Biochemist: A histidine stands out beside the greasy strand residues at this site on our target, a CopG-family transcriptional regulator from the TACK group. The binder is an 84-residue minibinder.

Target sequence: MKRRFGISIPEDLLDKLDSLSRELMVNRSSLIREMIEESIEDRSHLLTPHECTGILLVVSRGSEDAGRVLEKYCKCIISRSHHHSEDCCVDINFVRAKSEEILKLERELRRIKGVSERYIPLSCIK

Starting binder: GIFEVEIEGENGDSNSKKKDKKDKKKLIKKAIKALIKIIKQFLKYILKKKKDDPESKKKMKKDIKKFIKKIIKAIKFIIKKLLS

Predicted structure:
């Protein structure tokens, strides 16, 4: 069952979307649907409780607090690669935990000023 | 460094910004290498589990395509946040 809805987007963004539609030879609705599906899949750990394996990316500027949060959740982290240059740090974390714990970890990281994080679930690959 | 003196006169103060951008590109390359290493470990683990089921090998190729898309999303995020 399909339902309709509308959205308002900037004209230059719409022009780019139309250009992609022409280049890929896919109608605009199908292209948008595919983008929505991918975005929801990337956030599947927010939908239902489950055991999840994935990659947690953390980029920090001017703060060591992200490292302290990651250490607090060390039971969730199978491996961590930390890379630092001047005041920019990148952490690449291989994570395995219940989805609720990953959500808590993401929330704590998001509270830190200068920190960007993204979780990419790999469980769907099985 | 001593080679930064060579580009005097043309760029003005932009030499410091070029170095920062070069350092961030190095950081991005290191992060991408670490990401690929972790993903290779995950793929090896998945392949070991599915070796006992030959029907799942065809399904694996389909899943690898999705996995590559996720790797690209990870790289784009790193680039966007380090260079923005």
């Amino acid at each position: 069952m399909k339902r309709r809805f509308g959205i308002s987007i900037p004209e230059d963004l719409l022009d780019k979307l139309d250009s992609l539609s022409r280049e890929l030879m896919v109608n605009r609705s199908s292209l948008i649907r595919e983008m929505i599906e991918e975005s929801i899949e990337d956030r599947s750990h927010l939908l239902t409780p489950h055991e999840c394996t994935g990659i947690l990316l953390v980029v920090s500027r001017g703060s060591e607090d992200a490292g302290r949060v990651l250490e607090k959740y060390c039971k969730c982290i199978i491996s961590r690669s930390h890379h630092h240059s001047e005041d920019c740090c990148v952490d690449i974390n291989f994570v395995r935990a219940k989805s609720e714990e990953i959500l808590k970890l993401e929330r704590e990281l998001r509270r830190i000023k200068g920190v960007s994080e993204r979780y990419i679930p790999l469980s769907c690959i099985k | 460094g001593i080679f930064e003196v060579e580009i005097e006169g043309e760029n003005g103060d932009s030499n410091s910004k070029k170095k920062d951008k070069k350092d961030k590109k190095k950081l991005i390359k290191k992060a991408i290498k670490a990401l690929i290493k972790i993903i290779k470990q995950f793929l090896k683990y998945i392949l070991k589990k599915k070796k006992d089921d030959p029907e799942s090998k065809k399904k694996m190729k389909k899943d690898i395509k999705k996995f590559i898309k996720k790797i690209i999303k990870a790289i784009k995020f790193i680039i966007k946040k380090l260079l923005s």

Structural biologist: That is the target's His83, on a strand facing the binder's first helix. The binder's second helix reaches across to the target's Ile120 and Pro121. All structures and binding effects here come from computation, not from measurement at the bench.

Biochemist: Each variant is built on the running best and compared with it, beginning with the starting binder. What should binder Phe3 to Glu do to target engagement?

Structural biologist: Probably nothing much. Neither side chain makes lasting target contact from this loop. Elsewhere, binder Lys69 loses a salt bridge to target Glu38 and binder Lys73 loosens against target Asp42, at no evident cost. The running best stays.

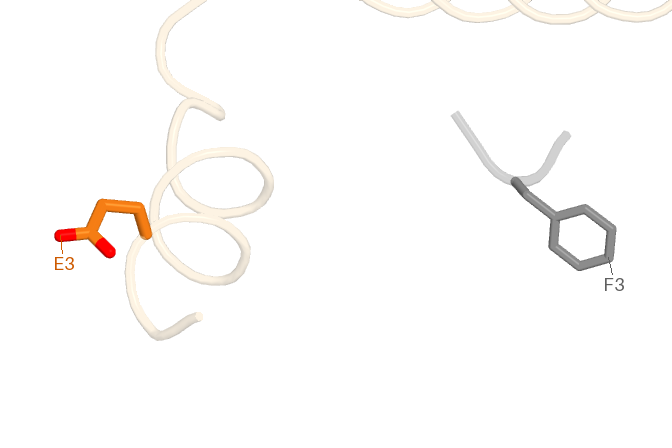
Binder Phe3 to Glu, with the old binder laid onto the new pose and no target residue near enough to draw; close-ups show old side chains in gray, new ones in orange and target residues in blue. Each close-up shows one of several predicted models, with close polar atoms joined by dashes; the description keeps to bonds found in a majority of the models.

Biochemist: True or false: Lys30 to Arg, Ala34 to Leu, Lys70 to Gln and Phe77 to Tyr together change binding very little.

Structural biologist: False; predicted binding deteriorates sharply, and the binder has no reliable placement. Binder Lys70 originally pairs with target Asp42, rests against Ile120 and Pro121, and hydrogen-bonds to the Pro121 backbone. Glutamine cannot form that salt bridge, but the other substitutions also alter interface residues, so none can be singled out.

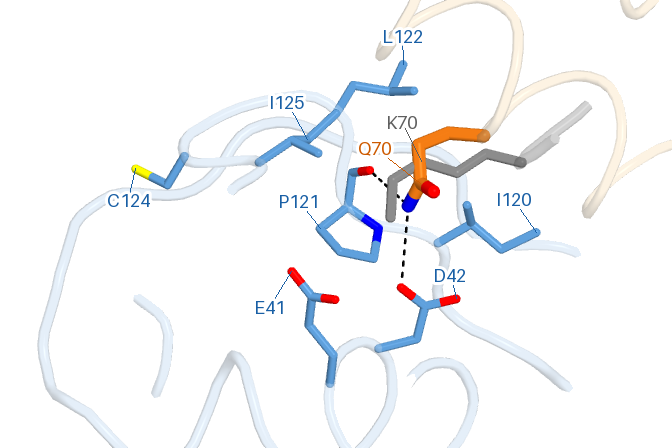
Binder Lys70 to Gln, with target residues including Asp42, Ile120 and Pro121.

Biochemist: Rate Lys30 to Ser, Leu35 to Trp, Asp63 to Ile and Lys73 to His: helps, hurts or neutral?

Structural biologist: The set hurts badly in the prediction, leaving the docking uncertain. In the running best, binder Lys30 meets target His83, Leu35 meets target Ile55, and Lys73 pairs with target Asp42, while Asp63 has no steady partner. Crowding by tryptophan or the lost charge pair could each contribute.

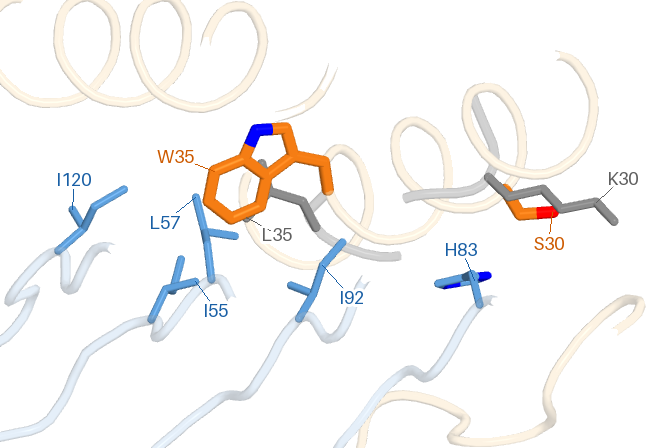
Binder Leu35 to Trp and Lys30 to Ser, with target residues including Ile55, His83 and Ile92.

Biochemist: How would you characterise Phe77 to Ser alone?

Structural biologist: Greatly impaired binding is predicted, with no dependable pose. The binder's ring, on the second helix, covers target Leu57 and the strand from Ser116 to Arg118. Small, polar serine presumably leaves that broad patch uncovered.

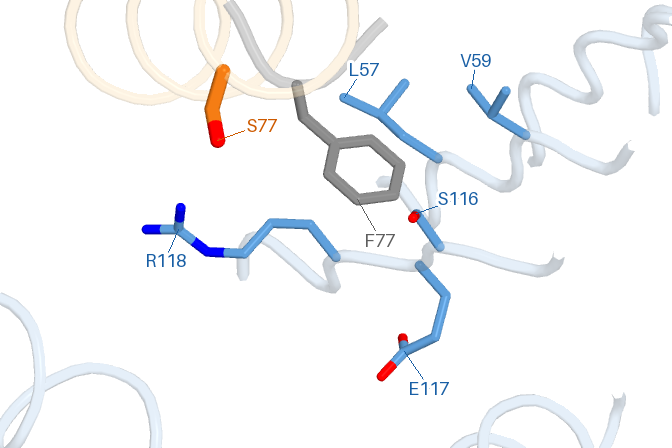
Binder Phe77 to Ser, with target Leu57, Val59 and Ser116 to Arg118.

Biochemist: How does Leu35 to Tyr change binding?

Structural biologist: It is expected to erode binding severely, and the complex becomes uncertain. Binder Leu35 lies against target Ile55, one branched hydrocarbon against another. A longer, rigid ring with a hydroxyl probably fits that space poorly.

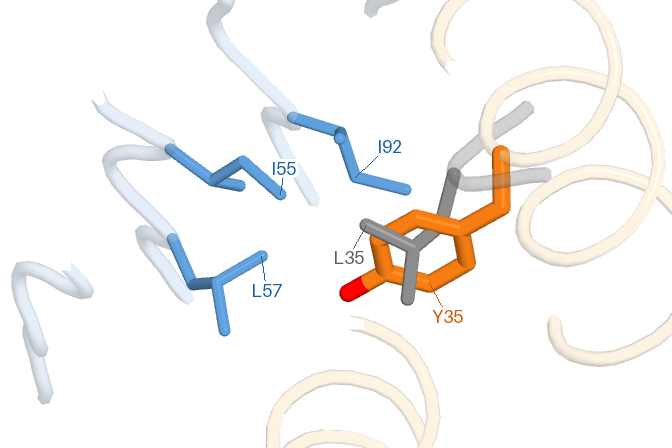
Binder Leu35 to Tyr, with target Ile55, Leu57 and Ile92.

Biochemist: Predict the consequence of Phe42 to Leu.

Structural biologist: Probably weaker engagement. On the binder's first helix, Phe42 spans target Thr53, Phe94 and Leu122, whereas leucine reaches only Phe94. The binder's Lys69 salt bridge and Lys73 packing also go. Greasiness alone seems insufficient without a ring's reach. The starting binder remains the running best.

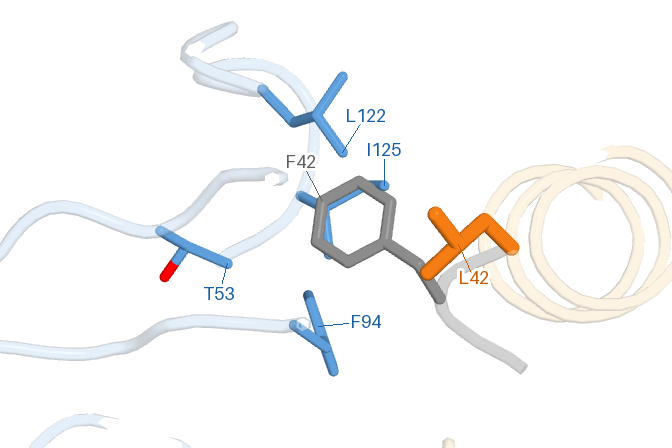
Binder Phe42 to Leu, with target residues including Thr53, Phe94 and Leu122.

Biochemist: Is it true that Ala34 to Thr makes very little difference?

Structural biologist: No; predicted binding improves. Threonine keeps alanine's contact with target Ile92 and adds a hydrogen bond to target His83. Its methyl and hydroxyl plausibly suit this border between nonpolar and polar surface. Binder Ile38 loses touch with Ile92 and binder Lys70 gives up its salt bridge, yet this variant becomes the running best.

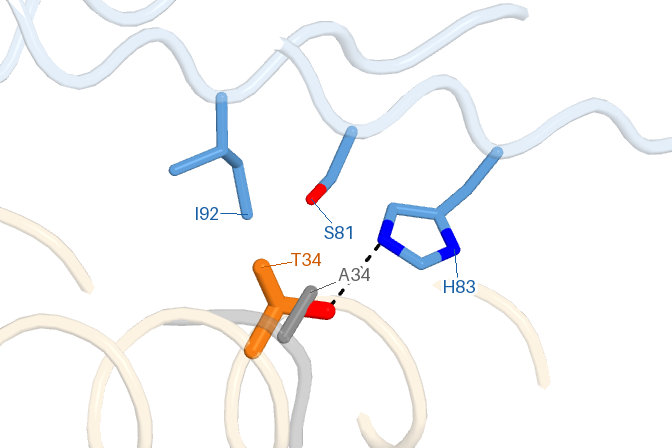
Binder Ala34 to Thr, with target Ser81, His83 and Ile92.

Biochemist: Do Lys30 to Tyr, Lys70 to Glu, Lys81 to Asp and Leu82 to Glu help, hurt or make no difference?

Structural biologist: They are predicted to hurt greatly, and no convincing arrangement emerges. Binder Lys81 and Leu82 both lean on target Val59, with Leu82 also against Cys88 and Val90. Acids are poor partners for that surface, and Glu70 may repel target Asp42. The Lys30 contact with target His83 is also at stake, so the cause is unresolved.

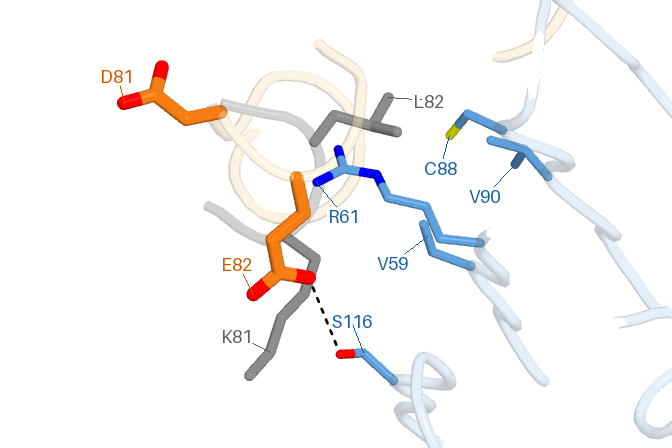
Binder Leu82 to Glu and Lys81 to Asp, with target residues including Val59, Arg61, Cys88 and Val90.

Biochemist: Characterise the binding outcome of Ala74 to Lys.

Structural biologist: Heavily impaired binding, by the prediction, without a trustworthy pose. Binder Ala74 only grazes target Leu57 and Ile120. Its smallness may be what lets the second helix lie close, since lysine would have to fit a long, charged chain between nonpolar neighbours.

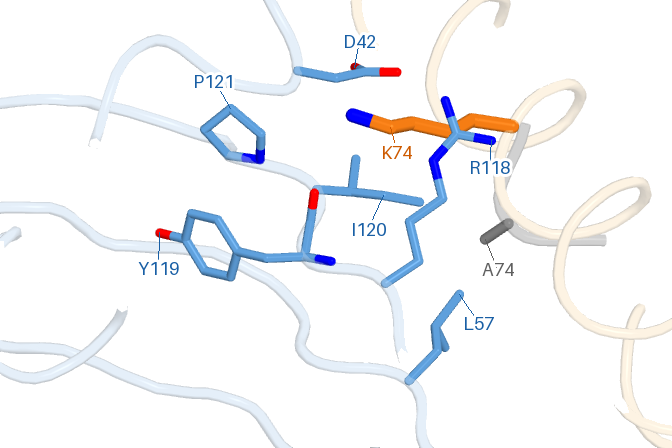
Binder Ala74 to Lys, laid onto the earlier design's pose, with target residues including Leu57 and Ile120.

Biochemist: Briefly, what do Ile39 to Lys, Lys73 to Asn, Ile78 to Val and Lys81 to Trp do?

Structural biologist: They erode predicted binding drastically, and the binder's position is unclear. Binder Ile39 normally meets target Ile55 and Leu122, an unwelcoming place for charge. The variant also removes the binder's Lys73 pairing with target Asp42, shortens Ile78 beside target Val90 and adds bulk beside target Val59. Their shares cannot be separated.

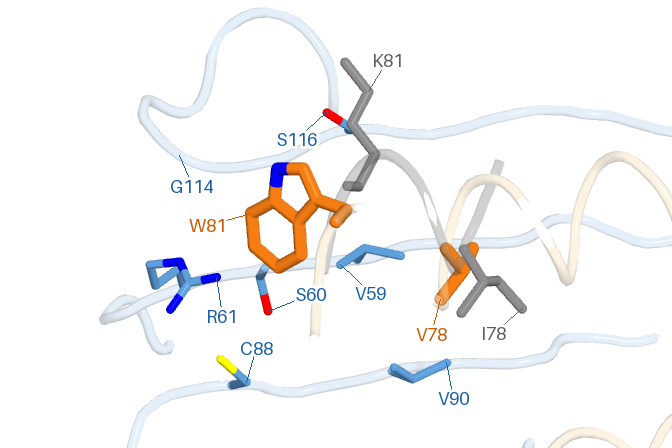
Binder Lys81 to Trp and Ile78 to Val, with target residues including Val59, Val90 and Ser116.

Biochemist: What do you expect from Asp23 to Thr, Ala31 to Leu, Ile46 to Gln and Phe77 to Trp?

Structural biologist: Probably stronger engagement. Binder Leu31 settles against target His83, Val90 and Ile92, which alanine only brushes. Trp77 keeps the phenylalanine's partners and extends to target Val59. Thr23 removes a negative charge near target Glu86, while position 46 has no steady contact either way. Binder Lys73 and Ile78 gain packing, and Leu27 loses some. Fuller coverage and less repulsion are plausible reasons, but the credit belongs to the set, which all enters the running best.

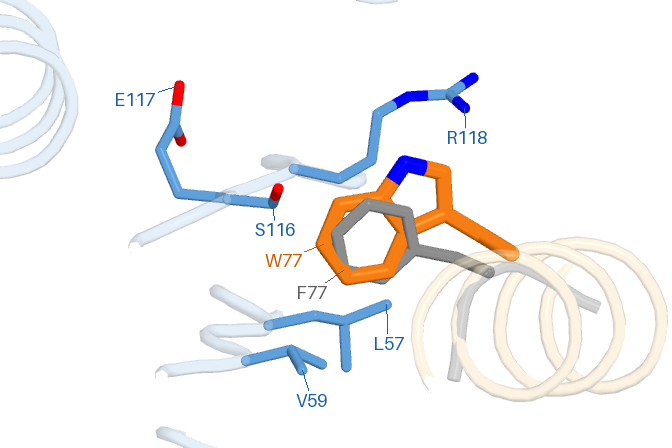
Binder Phe77 to Trp, with target Leu57, Val59 and Ser116 to Arg118.

Biochemist: True or false: Leu82 to Arg leaves binding much the same.

Structural biologist: False; computed binding deteriorates greatly. Binder Arg82 keeps the backbone hydrogen bond to target Arg61, and even adds a hydrogen bond to Ser85 and contact with Cys88. Binder Lys73 and Ala74, however, slip from target Ile120 and Leu57 respectively. The contacts hardly explain so large a drop, though positive charge near Arg61 may be unfavourable.

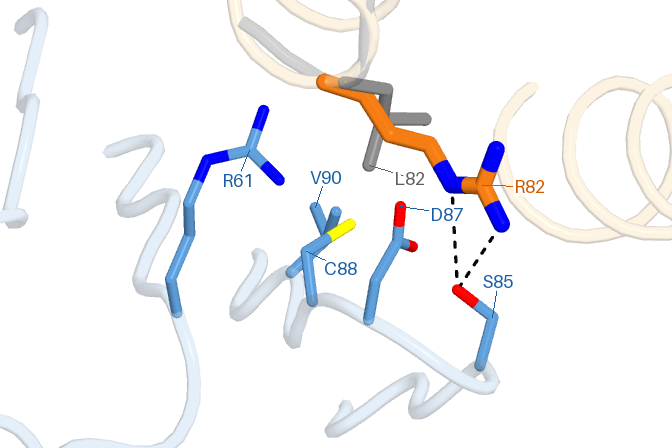
Binder Leu82 to Arg, with target residues including Arg61, Ser85 and Cys88.

Biochemist: How do you rate Ile7 to Val?

Structural biologist: Neutral in the prediction. This binder loop position makes no persistent target contact with either residue, so trimming it apparently costs nothing. It is not carried forward.

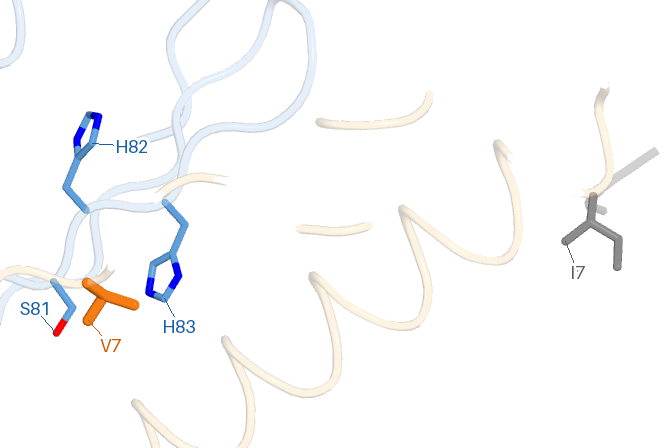
Binder Ile7 to Val, with the old binder laid onto the new pose, near target Ser81, His82 and His83.

Biochemist: Describe the outcome of Asp20 to Ser, Lys30 to Gly, Lys59 to Ser and Lys81 to Ala.

Structural biologist: Predicted binding is about unchanged. Binder Ser20 removes a like charge near target Glu86, and the Thr34 hydrogen bond to target His83, absent from the running best, returns. Ala81 keeps target Val59 but loses Ser116, and the backbone bonds from binder positions 81 and 84 to target Arg61 disappear. Binder Lys30 and Lys59 have only glancing contacts to lose. Gains and losses may cancel, and the running best stays.

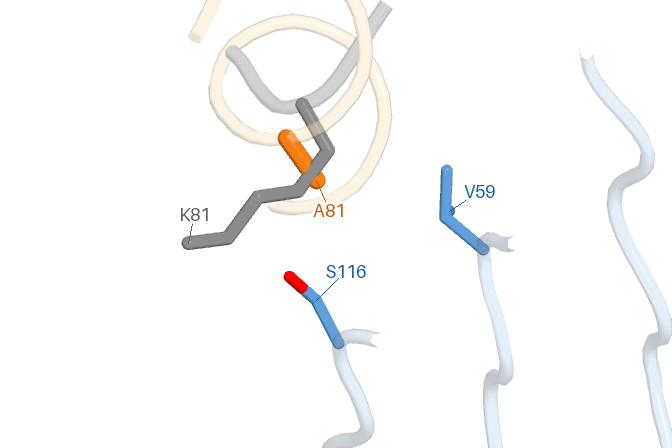
Binder Lys81 to Ala, with target Val59 and Ser116.

Biochemist: Explain briefly the effect of Asp20 to Leu, Lys30 to Arg, Leu35 to Glu and Leu83 to Gln.

Structural biologist: They are expected to erode binding sharply, with no credible docking. Binder Leu35 now lies against target Ile55 and Ile92, where burying a carboxylate should be costly. That is a suspicion, since the other substitutions, though more peripheral, come with it.

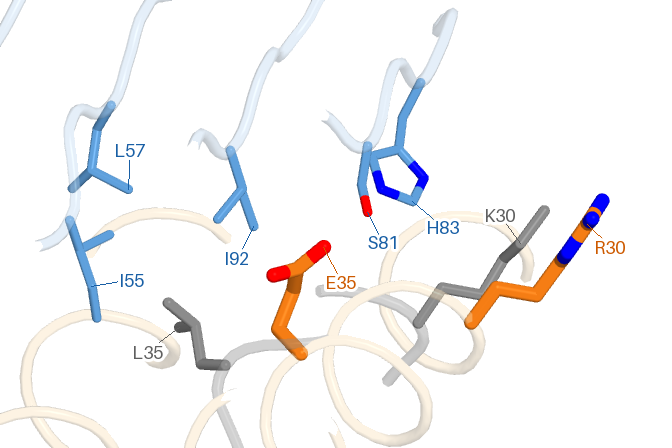
Binder Leu35 to Glu and Lys30 to Arg, laid onto the earlier design's pose, with target residues including Ile55, His83 and Ile92.

Biochemist: Predict what Leu35 to Pro does to engagement.

Structural biologist: Probably much weaker engagement. Proline merely skims target Ile55 and misses Ile92, and lacking a backbone NH, it may distort the helix. Binder Lys30 and Phe67 gain contacts, but Leu31 leaves target His83, Lys70 loses its bond to target Pro121, and Lys73 its salt bridge to target Asp42. The disturbance seems to spread across both helices.

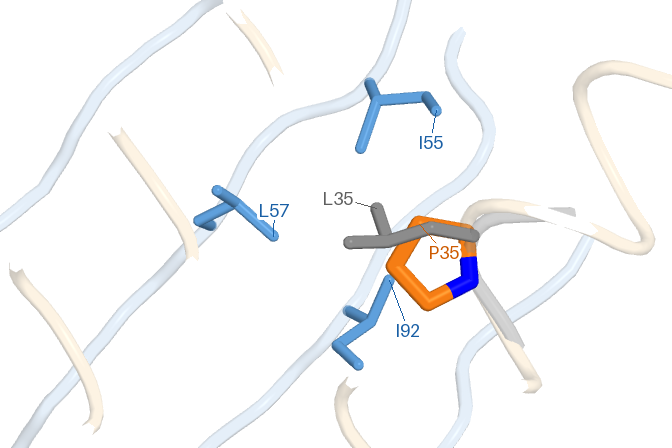
Binder Leu35 to Pro, with target Ile55, Leu57 and Ile92.

Biochemist: True or false: Phe42 to His changes binding very little.

Structural biologist: False; modelled binding improves. Binder His42 still spans target Thr53, Phe94 and Leu122, and turns a simple contact with Ser123 into a hydrogen bond. Given the earlier leucine, I infer that a flat ring supplies the coverage and a ring nitrogen adds a polar match. This becomes the running best.

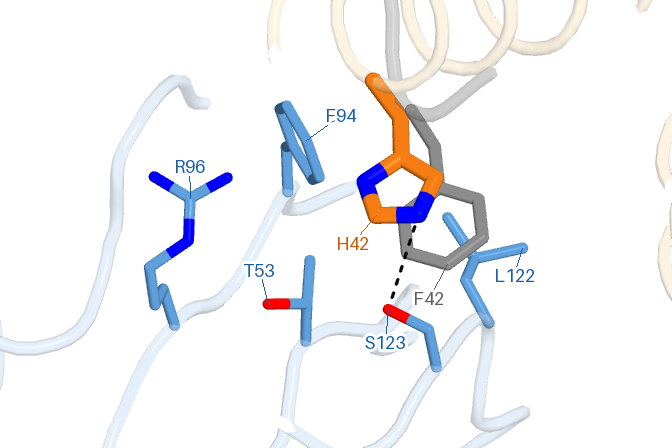
Binder Phe42 to His, with target residues including Thr53, Phe94, Leu122 and Ser123.

Biochemist: On this background, does Phe3 to Glu help, hurt or stay neutral?

Structural biologist: It is predicted to be neutral again. The binder's loop residue has no stable target partner, whether aromatic or acidic, and Phe3 stays.

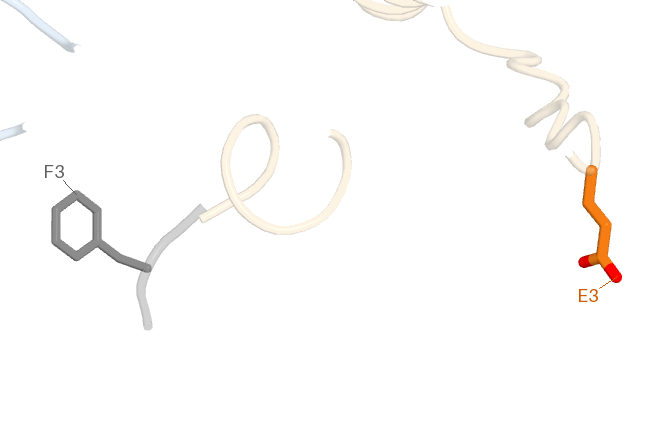
Binder Phe3 to Glu, with the old binder laid onto the new pose and no target residue near enough to draw.

Biochemist: And how would you characterise Glu4 to Tyr?

Structural biologist: Essentially unchanged binding is expected. Neither residue holds onto the target from this binder loop, so the added ring seems to have nothing to cover. The running best stays.

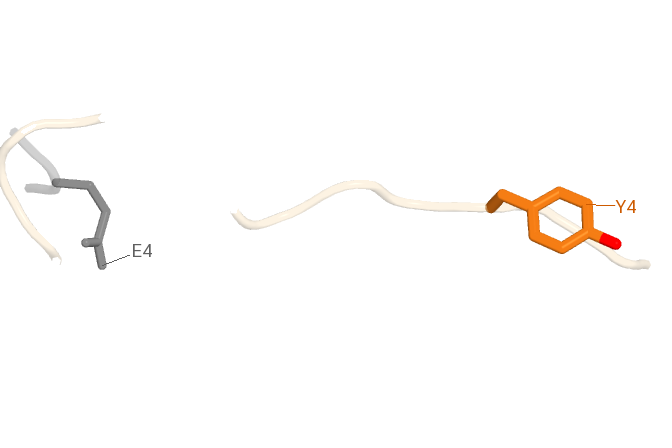
Binder Glu4 to Tyr, with the old binder laid onto the new pose and no target residue near enough to draw.

Biochemist: Which design is best overall?

Structural biologist: The one carrying Asp23 to Thr, Ala31 to Leu, Ala34 to Thr, Phe42 to His, Ile46 to Gln and Phe77 to Trp. Its predicted binding is far better than the starting binder's, and its interface is confidently modelled.

Final binder: GIFEVEIEGENGDSNSKKKDKKTKKKLIKKLIKTLIKIIKQHLKYQLKKKKDDPESKKKMKKDIKKFIKKIIKAIKWIIKKLLS

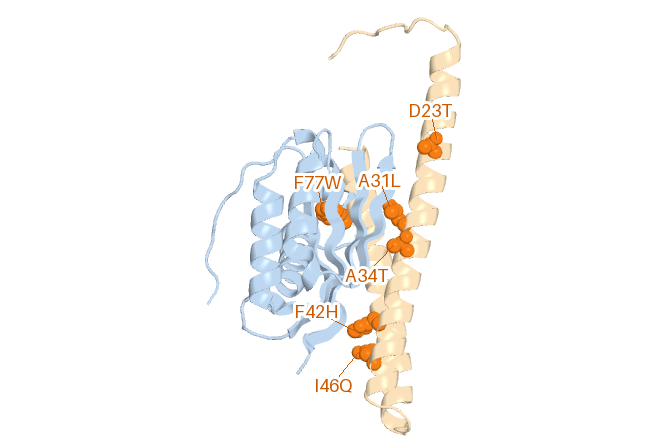
The whole final complex, with the target pale blue, the binder pale orange and side chains that differ from the start as orange spheres.

Biochemist: So what does this target want from a binder?

Structural biologist: The predictions favor two helices covering its nonpolar strands, with polar partners at the edges. On the binder's first helix, that means Leu35 against target Ile55 and Ile92, supported by aliphatic residues at 31, 38 and 39. Threonine suits binder position 34, although its hydrogen bond to target His83 comes and goes and is absent from the final model. Binder position 42 favors a ring, with histidine also bonding to target Ser123.

On the second helix, they favor a large aromatic at 77 over target Leu57 and Ser116 to Arg118, a small residue at 74, and leucine at 82. Binder Lys70 bonds to the target's Pro121 backbone and Lys73 pairs with target Asp42, though neither is tested alone. The helix end offers backbone hydrogen bonds to target Arg61.

The substitutions tried in the binder's opening loop make little predicted difference. What the predictions disfavor is tyrosine or proline at binder position 35, leucine at 42, a small polar residue at 77, and long, positively charged side chains at 74 or 82.